# A nanobody against a Rhodococcus DUF3263 domain-containing protein

Target sequence: MMYSDDDAMLEFAKQWYPYGGGDDSDIFVEFGLPASAYFRRLAKLVEGSRGRRLSPEQIQGIRTVVRFRLARRQTAA

Starting nanobody sequence: QVQLVETGGGLVQPGGSLKLSCAASGSVSSIVSRGWYRQAPGKQRELVATMLSSGFTMSEDSVKGRFTISRDNAKNTVYLQMNSLKPEDTAVYYCNAETVLDGYPEYWGQGTQVTVSS

Folding the sequences together gives this model.
């Protein structure tokens, strides 16, 4: 199953950012992406035109989760 | 604007424990997340643990089960309880706050040194 629907990715983020952004397996099932790919694209979506519809709390919550989820791979070394 | 002050660092043996505190003042109602980062000499600053406004916490895999982030909202303070400390935990620990103020600025404390003797 593969997705490129930016709206679906953002709606998933709105649902799950308060709880850490979603499990790696759920992200793969939903979008066909590794978590790192999903969060890199989400970072761009939240800063783009679609992000203008988010509340300040949603924007900062999603940014925090993206930073955490992308940073996890750097600390494994 | 927000000011953050870390306390609680020090020298500890491997296997020991420390509890860090980060008191916030200023526009504290604007804070939407609080976190702890660390930076060892010659390394990049890395995220250690964060607490979202929901109360949900996330921690880096290498500290999961050993470090616990918590808060006392009456004191505008977050804590990092560090147990089973290892020499690789040696670093300057910084607290961070992200806000909904204009520009969504991040605020950082001055840092507190944690040294785990080897």
């Amino acid at each position: 199953m593969m997705y490129s629907d930016d709206d679906a990715m953002l709606e998933f983020a709105k649902q799950w950012y308060p709880y850490g952004g979603g499990d790696d397996s759920d992200i793969f099932v939903e979008f066909g992406l590794p978590a790192s790919a999903y969060f890199r694209r989400l970072a761009k979506l939240v800063e783009g035109s679609r992000g203008r519809r988010l509340s300040p709390e949603q924007i900062q919550g999603i940014r925090t989760v993206v930073r955490f989820r992308l940073a996890r791979r750097q600390t494994a070394a | 604007q927000v000011q953050l002050v870390e306390t609680g660092g020090g020298l500890v043996q491997p296997g020991g424990s420390l509890k860090l505190s980060c008191a916030a003042s200023g526009s504290v109602s604007s804070i939407v997340s609080r976190g702890w980062y660390r930076q060892a000499p010659g390394k990049q600053r890395e995220l250690v643990a964060t607490m979202l406004s929901s109360g949900f916490t996330m921690s880096e895999d290498s500290v999961k089960g050993r470090f616990t982030i918590s808060r006392d909202n009456a004191k505008n303070t977050v804590y990092l309880q560090m147990n089973s400390l290892k020499p690789e935990d040696t670093a300057v620990y910084y607290c961070n706050a992200e806000t909904v103020l204009d520009g969504y600025p991040e605020y950082w404390g001055q840092g507190t040194q944690v040294t785990v003797s080897s």

All structures and binding outcomes here are computed predictions, not measurements.

## The CDR2 and CDR3 loops

Trial 1. What do the binder changes L52F, N96H and E106T (numbered sequentially along the chain) do?

Prediction: Computed binding is essentially unchanged, so the starting design remains the parent sequence. That design has no reliable placement on the target. In the variant, F52 rests against target T64 and V65, while binder H96 and T106 make no lasting contact.

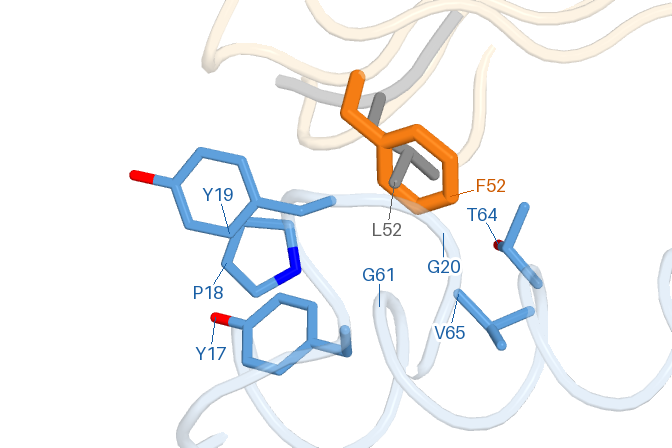
L52F near target T64 and V65, with the old side chain gray, the new one orange and target residues blue. The close-ups each come from a single predicted structure, whose polar contacts are dashed; a bond that most other predictions lack is treated as absent in the text.

Trial 2. How does the binder respond to T50K, S54V and F56Y in CDR2?

Prediction: Predicted binding is weaker, and the changes are dropped. Neither version docks convincingly, so contacts cannot explain the difference.

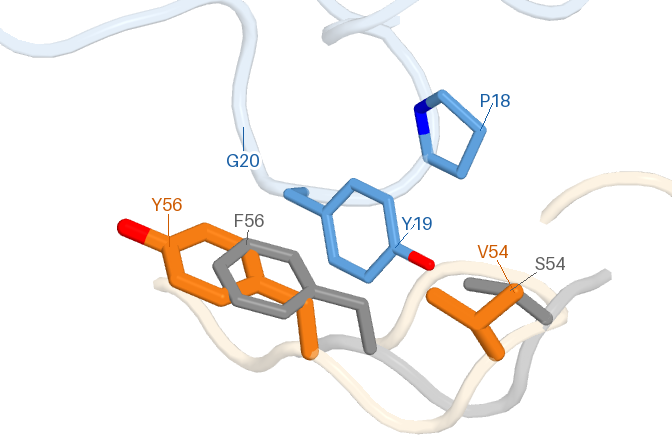
F56Y and S54V beside target P18, Y19 and G20.

Trial 3. What follows from combining F56L, M58V and Y104T?

Prediction: Computed binding goes down, and the parent sequence stays. The binder still has no well-defined position, and no single change can be blamed.

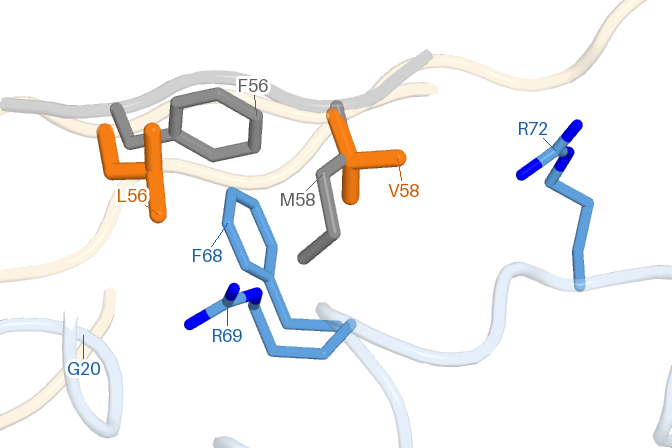
F56L and M58V near target G20, F68 and R72, with the old binder laid onto the new pose.

Trial 4. What if F56L is paired with E98L?

Prediction: This variant is expected to be a stronger binder and becomes the parent sequence. It now takes a definite position, with L56 against target Y19 and L98 against target Q60 and R67. Leucine may cover the nonpolar stretches of those long side chains without the cost of burying a charge, though this trial does not separate the two changes.

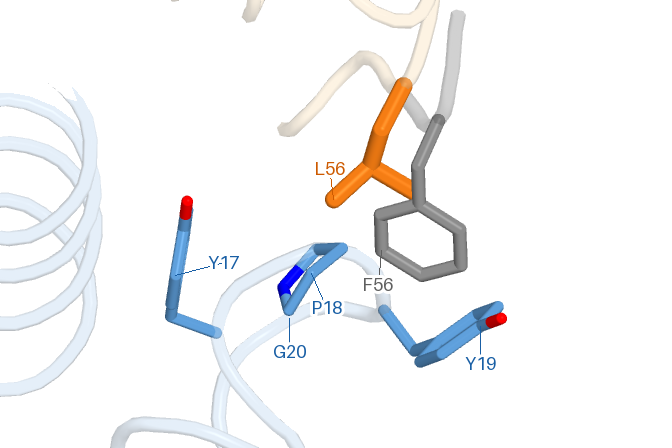
F56L beside the target loop from Y17 to G20.

## Contacts around target P18 and Q60

Trial 5. What is the effect of L52Y alone?

Prediction: It is predicted to be damaging and is not kept. L52 touches target Y17, P18 and T64, whereas tyrosine lies against G20, T64, V65 and F68. Binder S54 gains hydrogen bonds and packing with target P18, but binder T50 and M58 lose their contacts with target T64 and V65, respectively. The larger ring seems to shift how CDR2 sits.

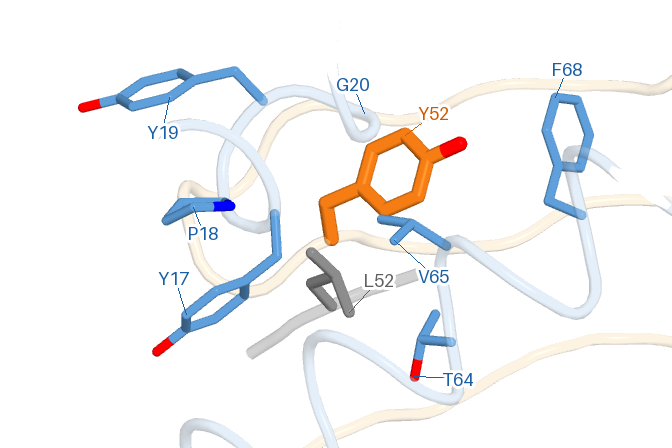
L52Y among target Y17, P18, G20, T64, V65 and F68.

Trial 6. How does Y104T fare by itself?

Prediction: Computed binding goes up, and T104 is carried forward. Tyrosine packs against target P56 and I59. Threonine packs against P56 and Q60, keeps the backbone hydrogen bond to Q60 and adds a hydrogen bond to target R63. Binder V100 also reaches target E57, although binder M58 loses target V65. A short polar side chain plausibly lets CDR3 sit closer to the helix.

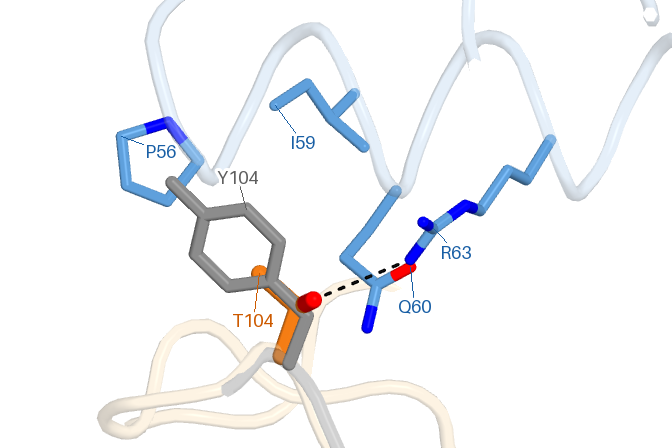
Y104T with target P56, I59, Q60 and R63.

Trial 7. What does S54N do in CDR2?

Prediction: It is predicted to be advantageous and joins the parent sequence. Serine only grazes target P18, while asparagine hydrogen-bonds to its backbone. The longer side chain probably brings a donor within reach of the proline carbonyl.

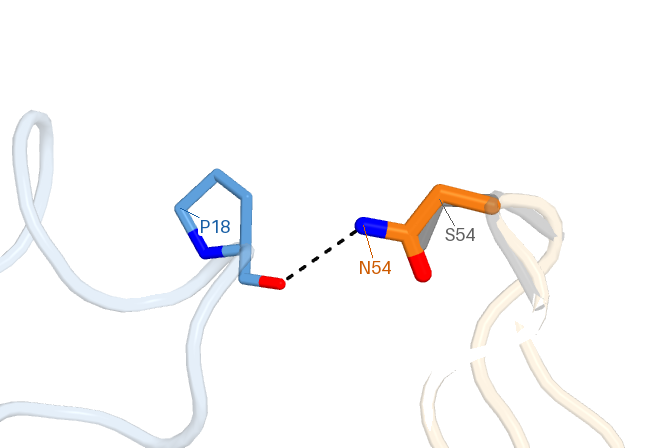
S54N next to target P18.

Trial 8. What happens with L52S, N54Y and V100A together?

Prediction: Predicted binding is far weaker, and all three are discarded. In the parent sequence, L52 covers target P18 and T64, N54 bonds to target P18, and V100 meets target P56 and E57. The variant has no dependable placement. Lost nonpolar surface and the lost amide could both contribute.

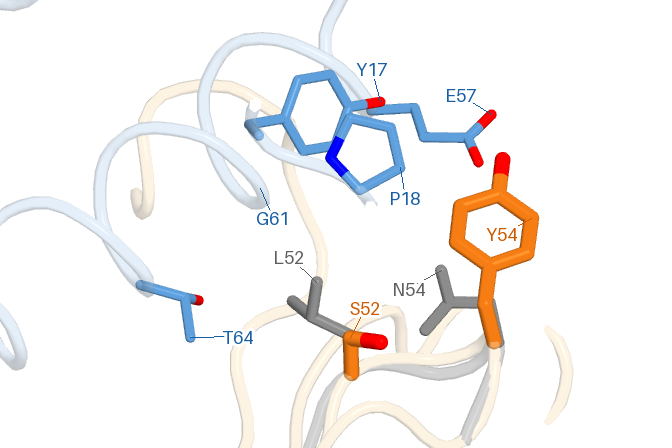
L52S and N54Y near target Y17, P18 and T64, with the variant laid onto the parent's pose.

## Along the target helix

Trial 9. How do S59R and N96S affect the binder?

Prediction: The variant is expected to be a weaker binder and is set aside. Binder residue 59 only brushes target F68 as either serine or arginine, and S96 gives up a marginal contact with target R67. Backbone hydrogen bonds from binder T104 to target R63 and from binder P105 to target Q60 also disappear, suggesting an indirect effect on CDR3.

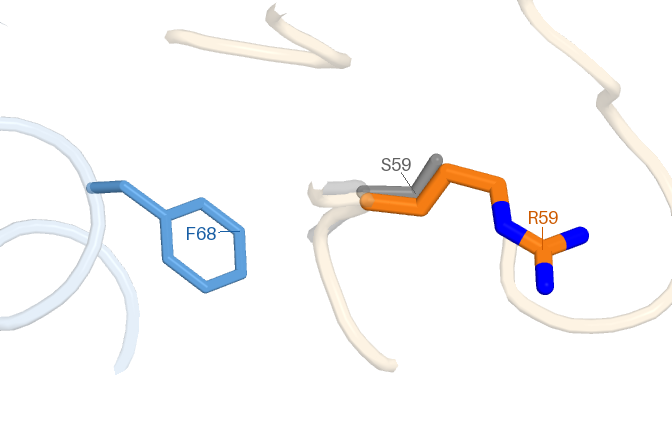
S59R beside target F68.

Trial 10. What comes of L98R?

Prediction: Computed binding goes down sharply, so L98 stays. Leucine lies against target Q60 and T64, while the arginine variant no longer docks reliably. A long, positive side chain near target R63 and R67 probably brings both repulsion and crowding.

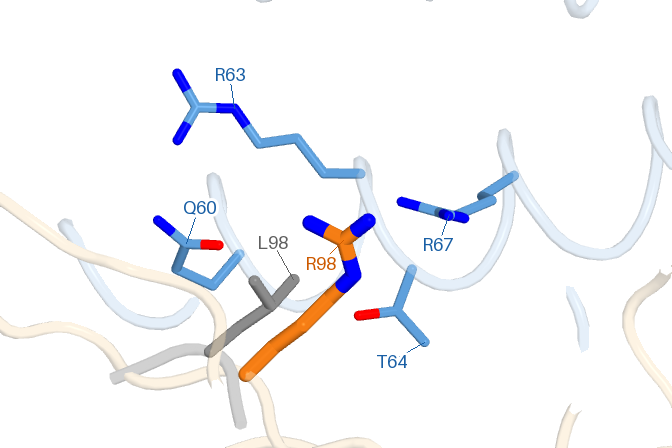
L98R facing target Q60, R63, T64 and R67.

Trial 11. What do T57I, G103F and P105S do as a group?

Prediction: Predicted binding is stronger, and all three enter the parent sequence. G103 has no lasting contact, but F103 packs against target P56 and I59. Binder residue 57 stays off the target, and residue 105 keeps its backbone hydrogen bond to target Q60. Binder M58, L98 and T104 gain packing on target V65, R67 and I59, respectively, while T104 loses its backbone hydrogen bonds to target Q60 and R63. An aromatic ring on a nonpolar patch is a plausible cause, but it is not tested alone.

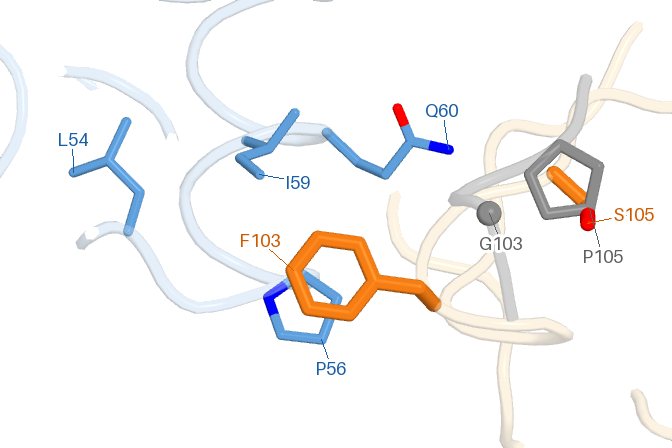
G103F and P105S near target L54, P56, I59 and Q60.

Trial 12. What is the result of T50Y with S105T?

Prediction: The pair is predicted to be severely damaging and is rejected. T50 touches target T64 and S105 bonds through its backbone to target Q60, but the variant finds no settled position. Tyrosine may be too large for the space, although branching at binder position 105 could also matter.

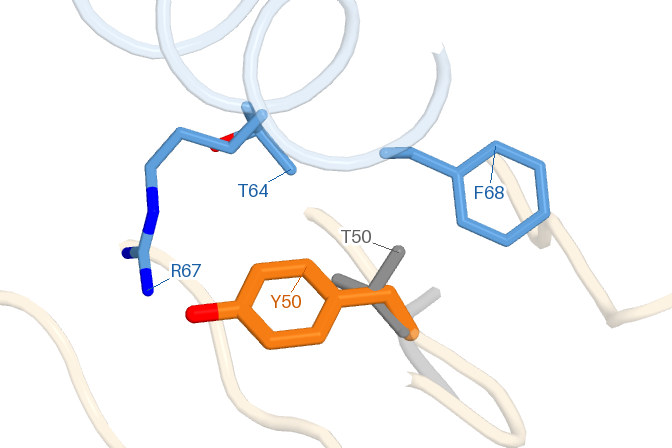
T50Y beside target T64, R67 and F68.

## Packing around target T64 and I59

Trial 13. How does the binder take T50I with L52F?

Prediction: It is expected to be a much weaker binder, so the parent sequence stands. T50 and L52 both meet target T64, and L52 also reaches target Y17 and P18. With both enlarged, the complex becomes uncertain, perhaps through crowding around T64.

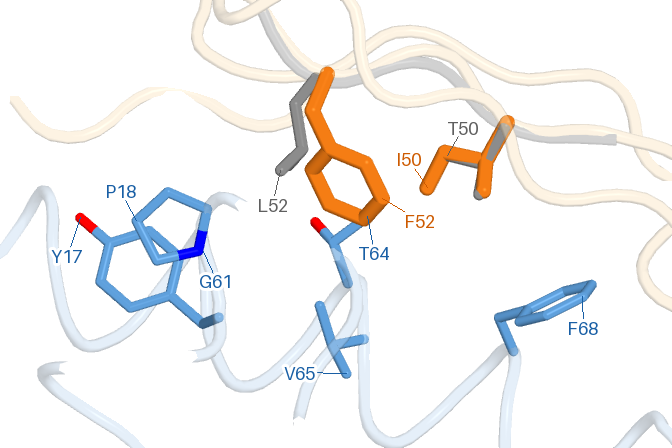
L52F and T50I near target Y17, P18 and T64, with the variant laid onto the parent's pose.

Trial 14. What if L98E and F103G restore two starting residues?

Prediction: Predicted binding is much weaker, and neither reversion is kept. L98 packs against target Q60, T64 and R67, and F103 against target P56 and I59. Without them, no reliable complex emerges. Glutamate could in principle pair with the nearby arginines, but any such attraction apparently fails to offset the combined loss of packing.

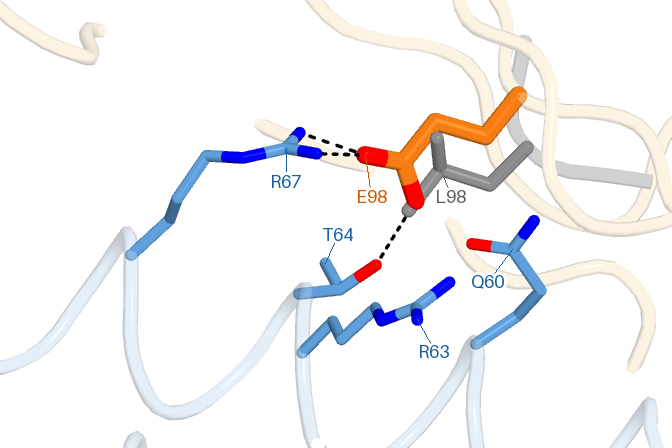
L98E facing target Q60, R63, T64 and R67.

Trial 15. What does L52F do on its own?

Prediction: Computed binding goes down steeply, and leucine is retained. Its contacts with target Y17, P18 and T64 give way to an uncertain placement. As with tyrosine, a rigid ring seems to fit poorly. L52F appears tolerated in trial 1, but there it accompanies other changes in a design with no defined fit to lose.

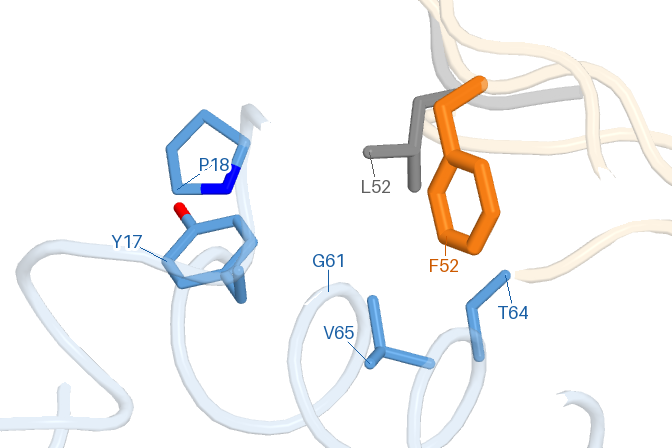
L52F near target Y17, P18, T64 and V65, with the variant laid onto the parent's pose.

Trial 16. How does the reversion T104Y fare?

Prediction: It is predicted to be highly damaging, so T104 stays. Threonine packs against target P56, I59 and Q60 and hydrogen-bonds to R63. Tyrosine keeps only I59, and binder F103 loses its own contact there, suggesting that the two rings compete for one patch.

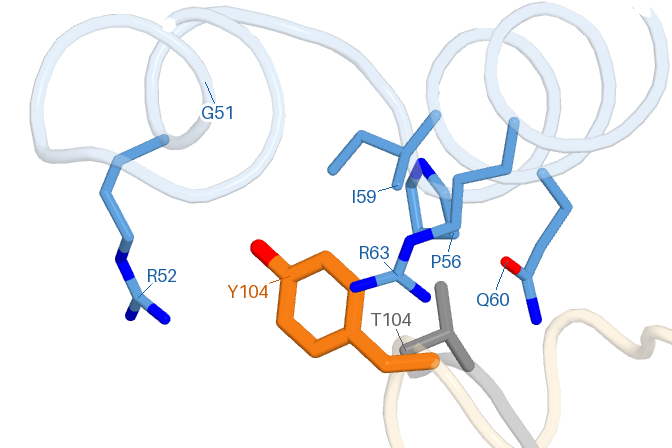
T104Y with target P56, I59, Q60 and R63.

## The whole interface

The best design comes from trial 11 and carries S54N, F56L, T57I, E98L, G103F, Y104T and P105S. Its predicted binding is far stronger than that of the start, and its interface is modelled with confidence.

Final sequence: QVQLVETGGGLVQPGGSLKLSCAASGSVSSIVSRGWYRQAPGKQRELVATMLSNGLIMSEDSVKGRFTISRDNAKNTVYLQMNSLKPEDTAVYYCNALTVLDFTSEYWGQGTQVTVSS

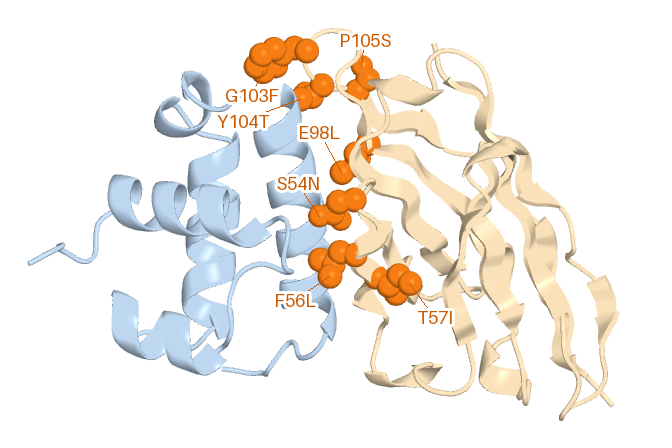
The final complex, with the target pale blue, the binder pale orange and side chains that differ from the start as orange spheres.

Along the target helix, the predictions favor leucine at binder position 98 and a small hydrogen-bonding threonine at 104, with nonpolar V100 and F103 around target P56. In CDR2 they favor compact T50 and aliphatic L52 over target T64, asparagine at 54 for the backbone of target P18, and L56 against target Y19. Support for positions 50, 56, 100 and 103 comes only from combined changes. The model also shows binder S33 hydrogen-bonding to target T64, binder L47 and M58 covering target F68, and salt bridges from binder D61 and E106 to target R72 and R67, respectively.

The predictions disfavor aromatic rings at binder positions 52 and 104, arginine at 98 and, less certainly, glutamate at 98 or added bulk at 50.